User: The target is a carrier domain-containing protein from Echinimonadaceae, possibly just one domain of it: MTLSSSQLNQLTNILQQLLPGHAIEQWTDDTGLIGDIPEFDSMMLTNLLTAIEDVYQIEIDEAELSMDDFEDWGSLQQLTARLIHH

The starting nanobody, numbered sequentially along its chain, is: QVQLQESGGGLVQAGGSLRLSCAASGSISRINFAGWYRQAPGKEREFVAGILRFFGTNYADSVKGRFTISRDNAKNTVYLQMNSLKPEDTAVYYCAVSRGPITPVEILGGGAADYWGQGTQVTVSS

Computed backbone of the complex, before any changes:
């Protein structure tokens, strides 16, 4: 499963608001998140997931998540696609 | 309109245990952070323990290894298990929650909290 162009734009906008000093539009699928961006901690993860729920109008169950889902930009995109379609 | 109801406080001997509960009532759609704070007479309120909606708990250094925060999503309740209690743990314990964005500074100071409980007294006798 992959995000549509519209869905990817929505996710990018979420990240731009949460990480205003980062050029999200220049990220590649391999761009590291957890462990590579200092701001990307448990508090950021909670804020990010809440924003995803609001934007896509979904409810996320913690049991659906793994820390591996936040390893890099590609992983986060795949997580978001999985959450939207589930 | 959210009301927080703490329970479980009381008098206990040093070395003893207590379990505090914080039940939320009213309209809570999402709680991003729940925490316990305490205030002893003549002292400023201090952070004790917090739990994020997704991944993670935080503890003040003075309680690490002795206190455990947890939550029961089905009951919309947050717990604080307090073990190996000491006289210096004597304080009024407050539950607080936030539905908004979370930062470390706001957690430690309680500035991000949208709602506060009325407090429950914990007294540890020596």
């Amino acid at each position: 499963m992959t995000l549509s162009s519209s869905q990817l734009n929505q996710l990018t906008n979420i990240l731009q608001q949460l990480l205003p000093g980062h050029a999200i539009e220049q990220w590649t699928d391999d761009t590291g998140l957890i462990g590579d961006i200092p701001e990307f901690d448990s508090m950021m993860l909670t804020n990010l997931l809440t924003a995803i729920e609001d934007v896509y109008q979904i409810e996320i169950d913690e049991a659906e998540l793994s820390m591996d889902d936040f390893e890099d930009w590609g992983s986060l995109q795949q997580l978001t696609a999985r959450l939207i379609h589930h | 309109q959210v009301q927080l109801q703490e329970s479980g406080g009381g008098l206990v001997q040093a070395g003893g245990s207590l379990r505090l509960s914080c039940a939320a009532s009213g309209s809570i759609s999402r709680i991003n952070f729940a925490g316990w704070y305490r205030q002893a007479p003549g002292k400023e309120r201090e952070f004790v323990a917090g739990i994020l909606r997704f991944f993670g708990t935080n503890y003040a250094d003075s309680v690490k290894g002795r206190f455990t925060i947890s939550r029961d999503n089905a009951k919309n309740t947050v717990y604080l298990q307090m073990n190996s209690l000491k006289p210096e743990d004597t304080a009024v314990y407050y539950c607080a929650v936030s539905r908004g964005p979370i930062t470390p500074v706001e957690i430690l100071g309680g500035g991000a909290a949208d709602y506060w409980g009325q407090g429950t007294q914990v007294t540890v006798s020596s």

Expert: All structures and binding effects discussed here are computed predictions, not experimental findings.

User: What does N32Y/F54Y do to the binder? N32 in CDR1 touches target T46 and T50, and F54 in CDR2 lies against target T46, L49, I60, E62 and L65.

Expert: The modelled interaction gets far weaker, with no reliable pose. The larger side chains may crowd the interface, though neither is tested alone.

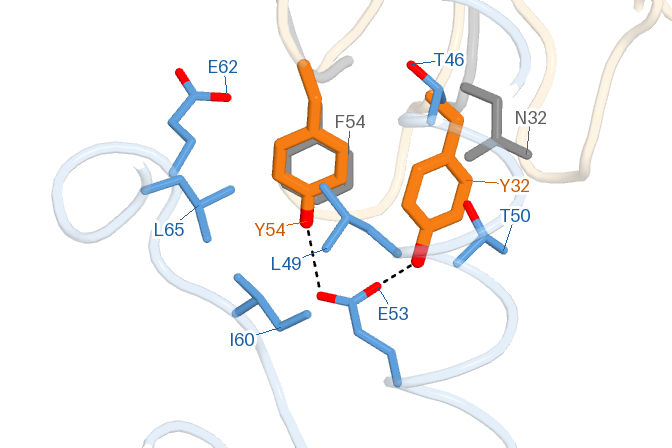
N32Y/F54Y near target T46, L49 and T50, with old side chains gray, new ones orange and target residues blue. Here and below, any dashes link polar atoms that lie close in one sampled model; some don't hold up in repeat predictions, and the text doesn't count them.

User: And R53Q/I102E? R53 in CDR2 forms a salt bridge with target E53, while I102 in CDR3 rests on target M43 and T46.

Expert: It is a far poorer predicted binder and cannot be placed confidently. Removing a positive charge and adding a negative one probably suits this acidic surface badly.

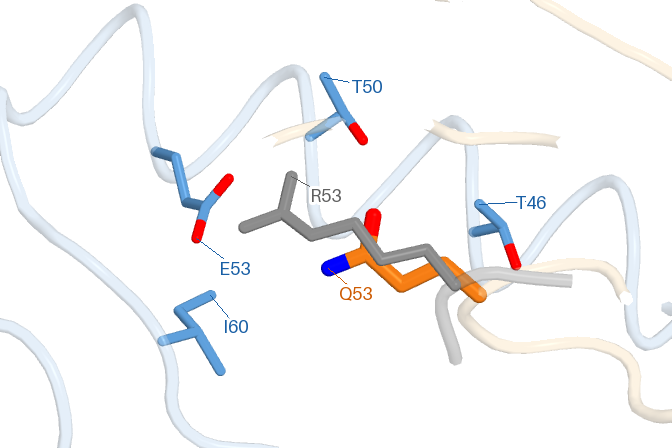
R53Q, laid onto the earlier design's pose, near target E53 and I60.

User: What about N32K/L52I/F55W? N32 meets target T46 and T50. In CDR2, L52 touches target S42 and M43, and F55 touches target L45, L65, M67 and F70.

Expert: A large predicted loss follows, leaving the pose uncertain. Tryptophan might be too bulky for that hydrophobic patch, but any of the mutations could be responsible.

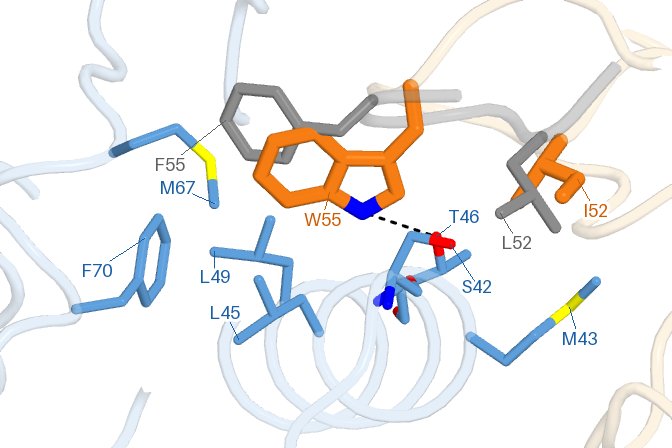
F55W and L52I beside target M43, L45, M67 and F70.

User: R53S/F54I replaces the arginine paired with target E53 and the ring against target L49. What happens?

Expert: This candidate is expected to be a much weaker binder. No dependable pose emerges, perhaps because serine cannot form the salt bridge and branched isoleucine fits differently from a flat ring.

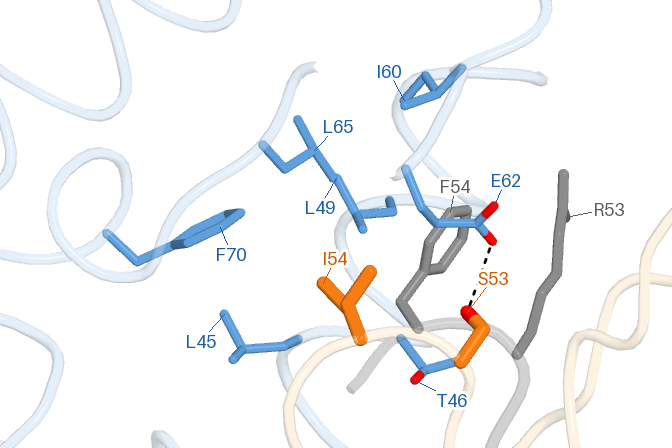
R53S/F54I near target T46, L49 and L65.

User: How does F54Y/P101Y/P104M fare? F54 sits against target L49, while in CDR3, P101 grazes target N47 and P104 touches target M43.

Expert: Predicted binding is about unchanged, so the start remains the running best. Y54 keeps the ring's packing but trades a backbone hydrogen bond to target T46 for a hydrogen bond to target E53. Y101 contacts target N47, T50 and A51 and hydrogen-bonds to D54, and M104 still meets target M43. The added contacts bring no net benefit.

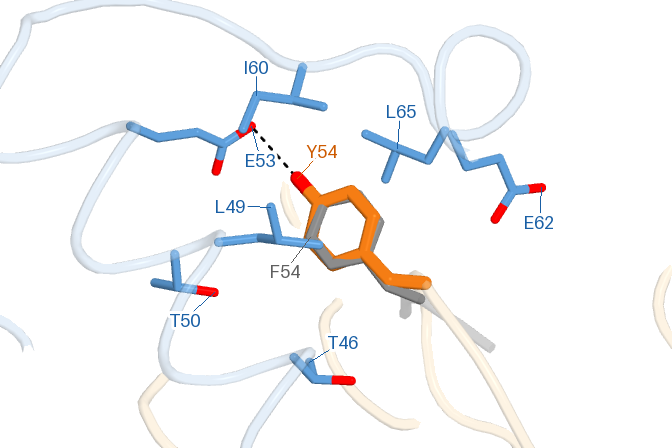
F54Y among target T46, L49 and E53.

User: What of N32S/F54E, where both original residues touch target T46?

Expert: The modelled interaction becomes much weaker, with no clear placement. A carboxylate is probably unwelcome between the target's hydrophobic L49 and acidic E62.

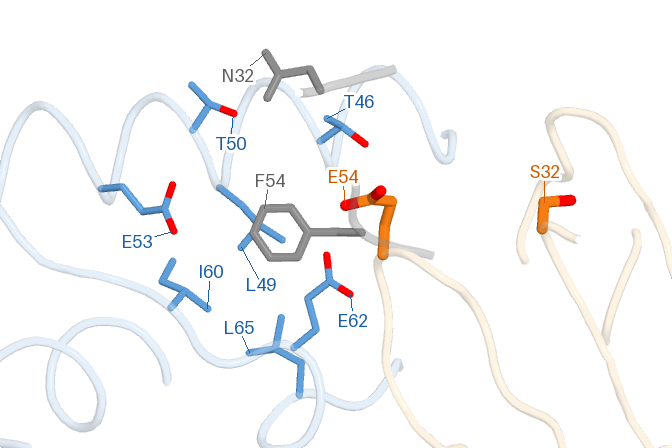
N32S/F54E near target T46, L49 and E62.

User: And R30K/R53Q/P104S? R30 in CDR1 forms salt bridges with target E53 and D54, R53 pairs with target E53, and P104 touches target M43.

Expert: That gives a large predicted loss and no trustworthy pose. Poorer charge pairing with the target's helix is one possible cause.

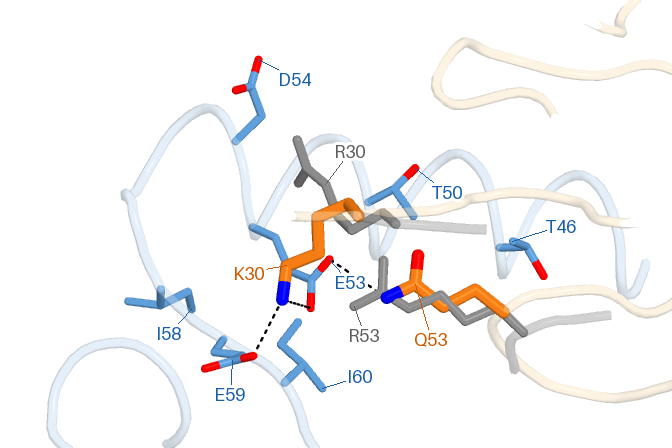
R30K and R53Q beside target E53 and D54.

User: F54D/P104M changes the residues against target L49 and M43, respectively. What is the result?

Expert: It is a much poorer predicted binder, without a settled pose. P104M appears in an earlier neutral candidate, so suspicion falls on aspartate, whose charge is costly to bury.

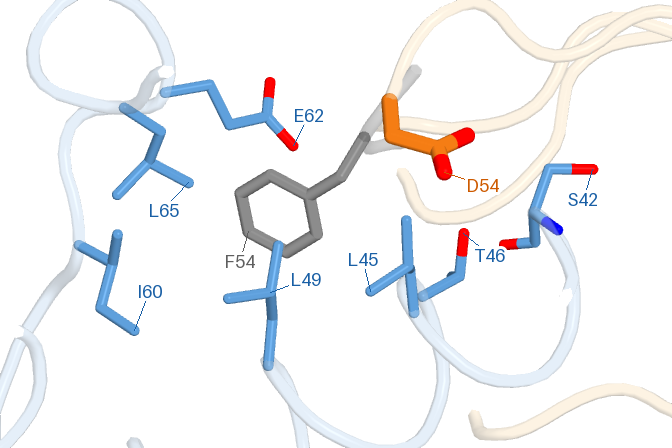
F54D near target L49, I60 and L65.

User: What does R30L/R53K/F55Y do? Both arginines pair with target E53, and F55 lies on the patch around target F70.

Expert: Far weaker binding is expected, and the pose is unresolved. Disturbed salt bridges or a hydroxyl on the hydrophobic patch could contribute.

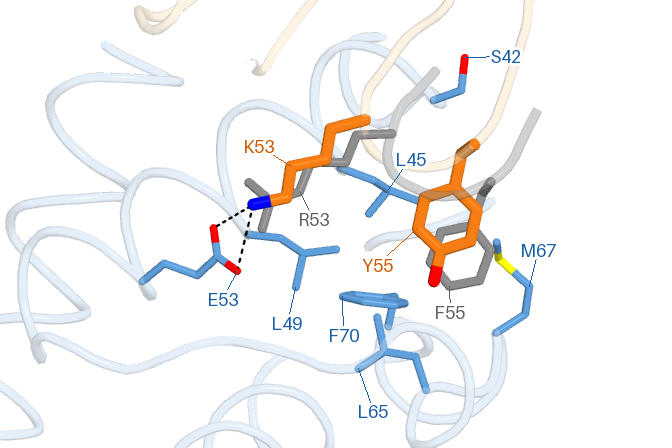
R53K and F55Y near target E53, M67 and F70.

User: How about R30L/F54M/F55N? It replaces the arginine bridging target E53 and D54 and both rings touching target L65.

Expert: The modelled interaction stays about level, and the mutations are not kept. L30 and N55 make no lasting contact, while M54 lies against target S42, L45, T46 and L49. Binder R53 gains contacts with target T46, L49 and the I60 backbone, which may offset the losses.

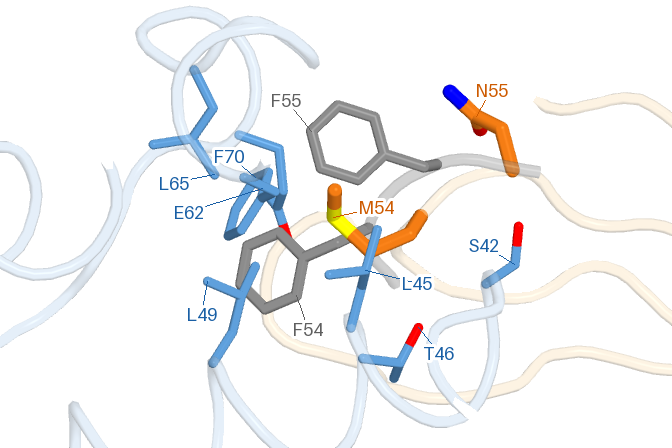
F54M and F55N near target L45, T46 and L49.

User: And R30H/F54Q/P104M, at residues contacting target D54, L49 and M43, respectively?

Expert: The predicted loss is large, with no convincing pose. Glutamine may be too polar for the ring's site, and mostly neutral histidine is a doubtful partner for acids.

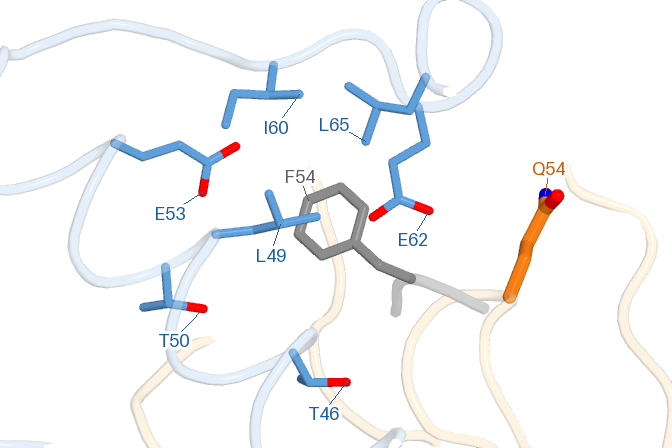
F54Q beside target L49, I60 and L65.

User: What happens with R30Q/N32R/F54L? R30 pairs with target E53 and D54, and N32 and F54 share target T46.

Expert: This is a far poorer predicted binder whose placement is uncertain. Leucine preserves hydrophobicity, so its shape, the long arginine at 32 or the missing salt bridges may matter.

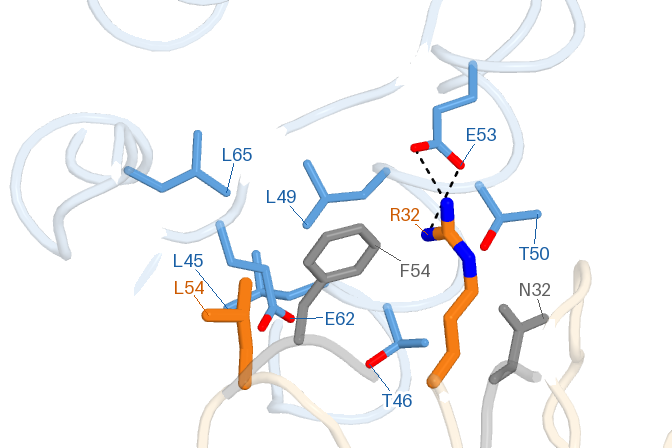
N32R and F54L near target T46, L49 and T50.

User: L52S/F55D swaps the leucine on target M43 and the ring on target M67 and F70. How does it do?

Expert: The modelled interaction weakens sharply, and no reliable pose remains. Asparagine at 55 is tolerated in one combination, so aspartate's charge or the combined loss of hydrophobic surface may be the problem.

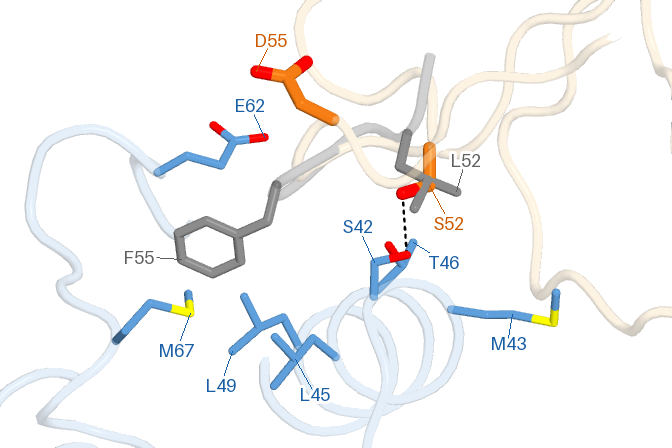
L52S/F55D near target M43, L45 and M67.

User: What about N32Q/F54M, where the original residues touch target T50 and L49, respectively, and share T46?

Expert: It is expected to be a weaker binder, leaving the start as the running best. Q32 hydrogen-bonds to target T50. M54 contacts target L45, L65 and F70, all of which binder F55 loses, suggesting that methionine competes with its neighbour.

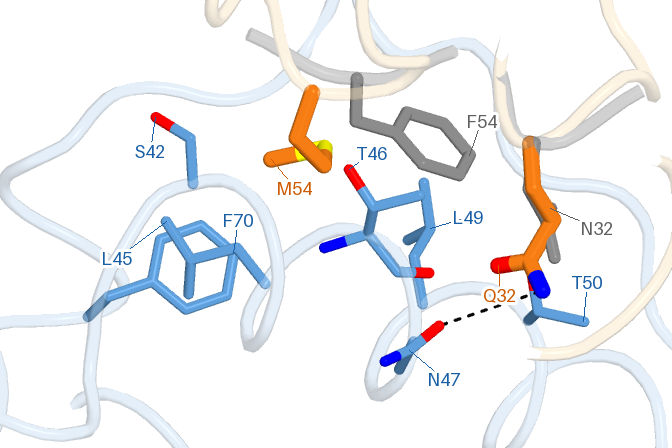
N32Q/F54M among target L45, T50 and F70.

User: And S98I/P104E in CDR3? S98 has no stable target contact, and P104 touches target M43.

Expert: The modelled interaction gets stronger, making this the running best. I98 stays off the target and E104 still touches target M43, so the contacts do not explain the gain.

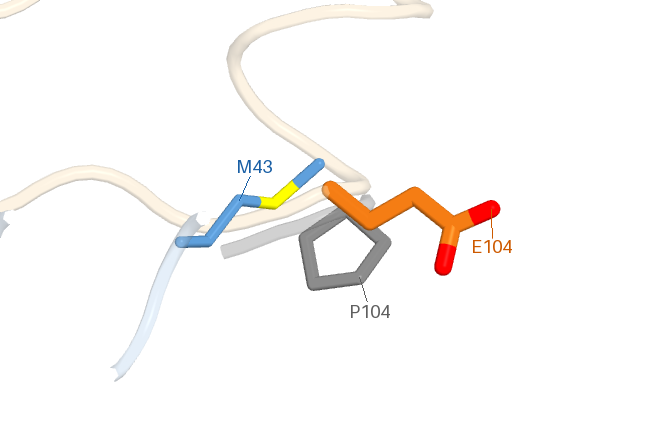
P104E beside target M43.

User: On that background, what does A34V/N58E/E106S do? These residues lie in CDR1, CDR2 and CDR3, respectively, and none consistently touches the target.

Expert: It brings a predicted gain, and all three mutations carry forward. Only E58 makes a steady contact, against target M43. Its longer side chain may help cover that methionine, though its contribution is not isolated.

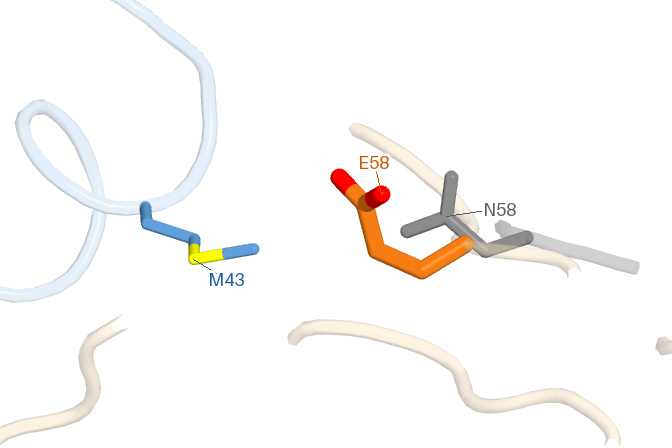
N58E beside target M43.

User: What about adding L52T/G111S? L52 rests against target S42 and M43, while G111 in CDR3 has no lasting contact.

Expert: This is a better predicted binder and becomes the running best. T52 only brushes target S42, M43 and T46, and S111 makes no steady contact. Binder R53 gains a hydrogen bond to the target's I60 backbone, and F55 now meets target E62. A smaller residue at 52 may let CDR2 settle more closely.

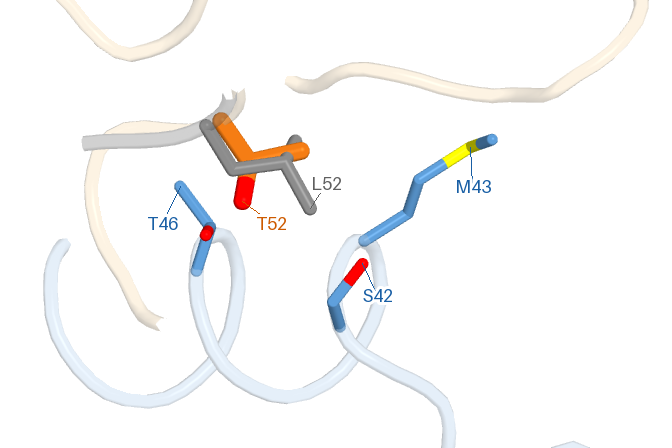
L52T near target S42, M43 and T46.

User: And N32T/F54Y? In the running best, N32 touches target T46 and hydrogen-bonds to T50, while F54 has its original contacts.

Expert: The result is a large predicted loss, so neither mutation is kept. T32 lacks the bond to target T50, and Y54 loses target I60 and the backbone hydrogen bond to target T46. Binder F55 also loses target E62. Since F54Y appears in a neutral candidate that retains N32, the change at 32 may matter, although that candidate's other mutations could mask a cost of tyrosine.

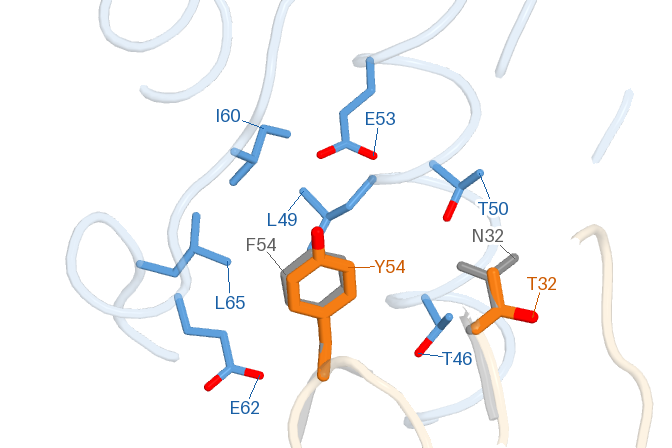
N32T/F54Y near target T46, T50, I60 and E62.

User: Which design is best overall?

Expert: The one carrying A34V/L52T/N58E/S98I/P104E/E106S/G111S is a far better predicted binder than the start, with moderate confidence in its interface: QVQLQESGGGLVQAGGSLRLSCAASGSISRINFVGWYRQAPGKEREFVAGITRFFGTEYADSVKGRFTISRDNAKNTVYLQMNSLKPEDTAVYYCAVIRGPITEVSILGGSAADYWGQGTQVTVSS

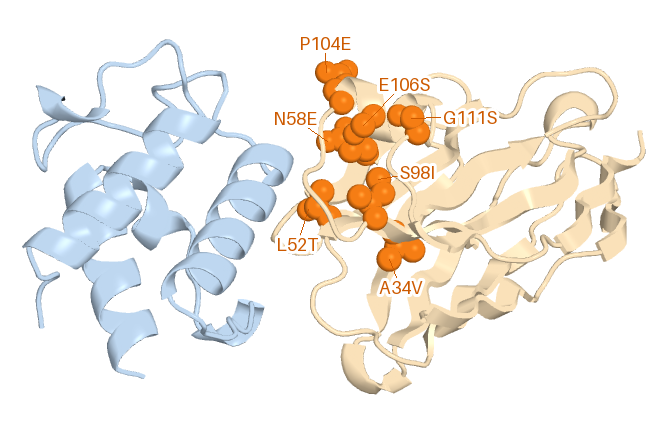
The final complex, with the target pale blue, the binder pale orange and side chains that differ from the start as orange spheres.

User: What does this target want from a binder?

Expert: The predictions favor phenylalanines at binder 54 and 55, covering target L49, I60, L65, M67 and F70. Around them, binder R30, R53 and framework R71 supply positive charge to target E53, D54 and E62. The small amide of binder N32 hydrogen-bonds to target T50, while hydrophobic I102 and I107 join E58 against target M43.

The predicted gains leave the rings, arginines and N32 intact and change peripheral positions, always in combinations. The predictions argue against acids at 54, 55 or 102 and against replacing N32 or R53. Every such candidate is a predicted loss, although none isolates a single mutation.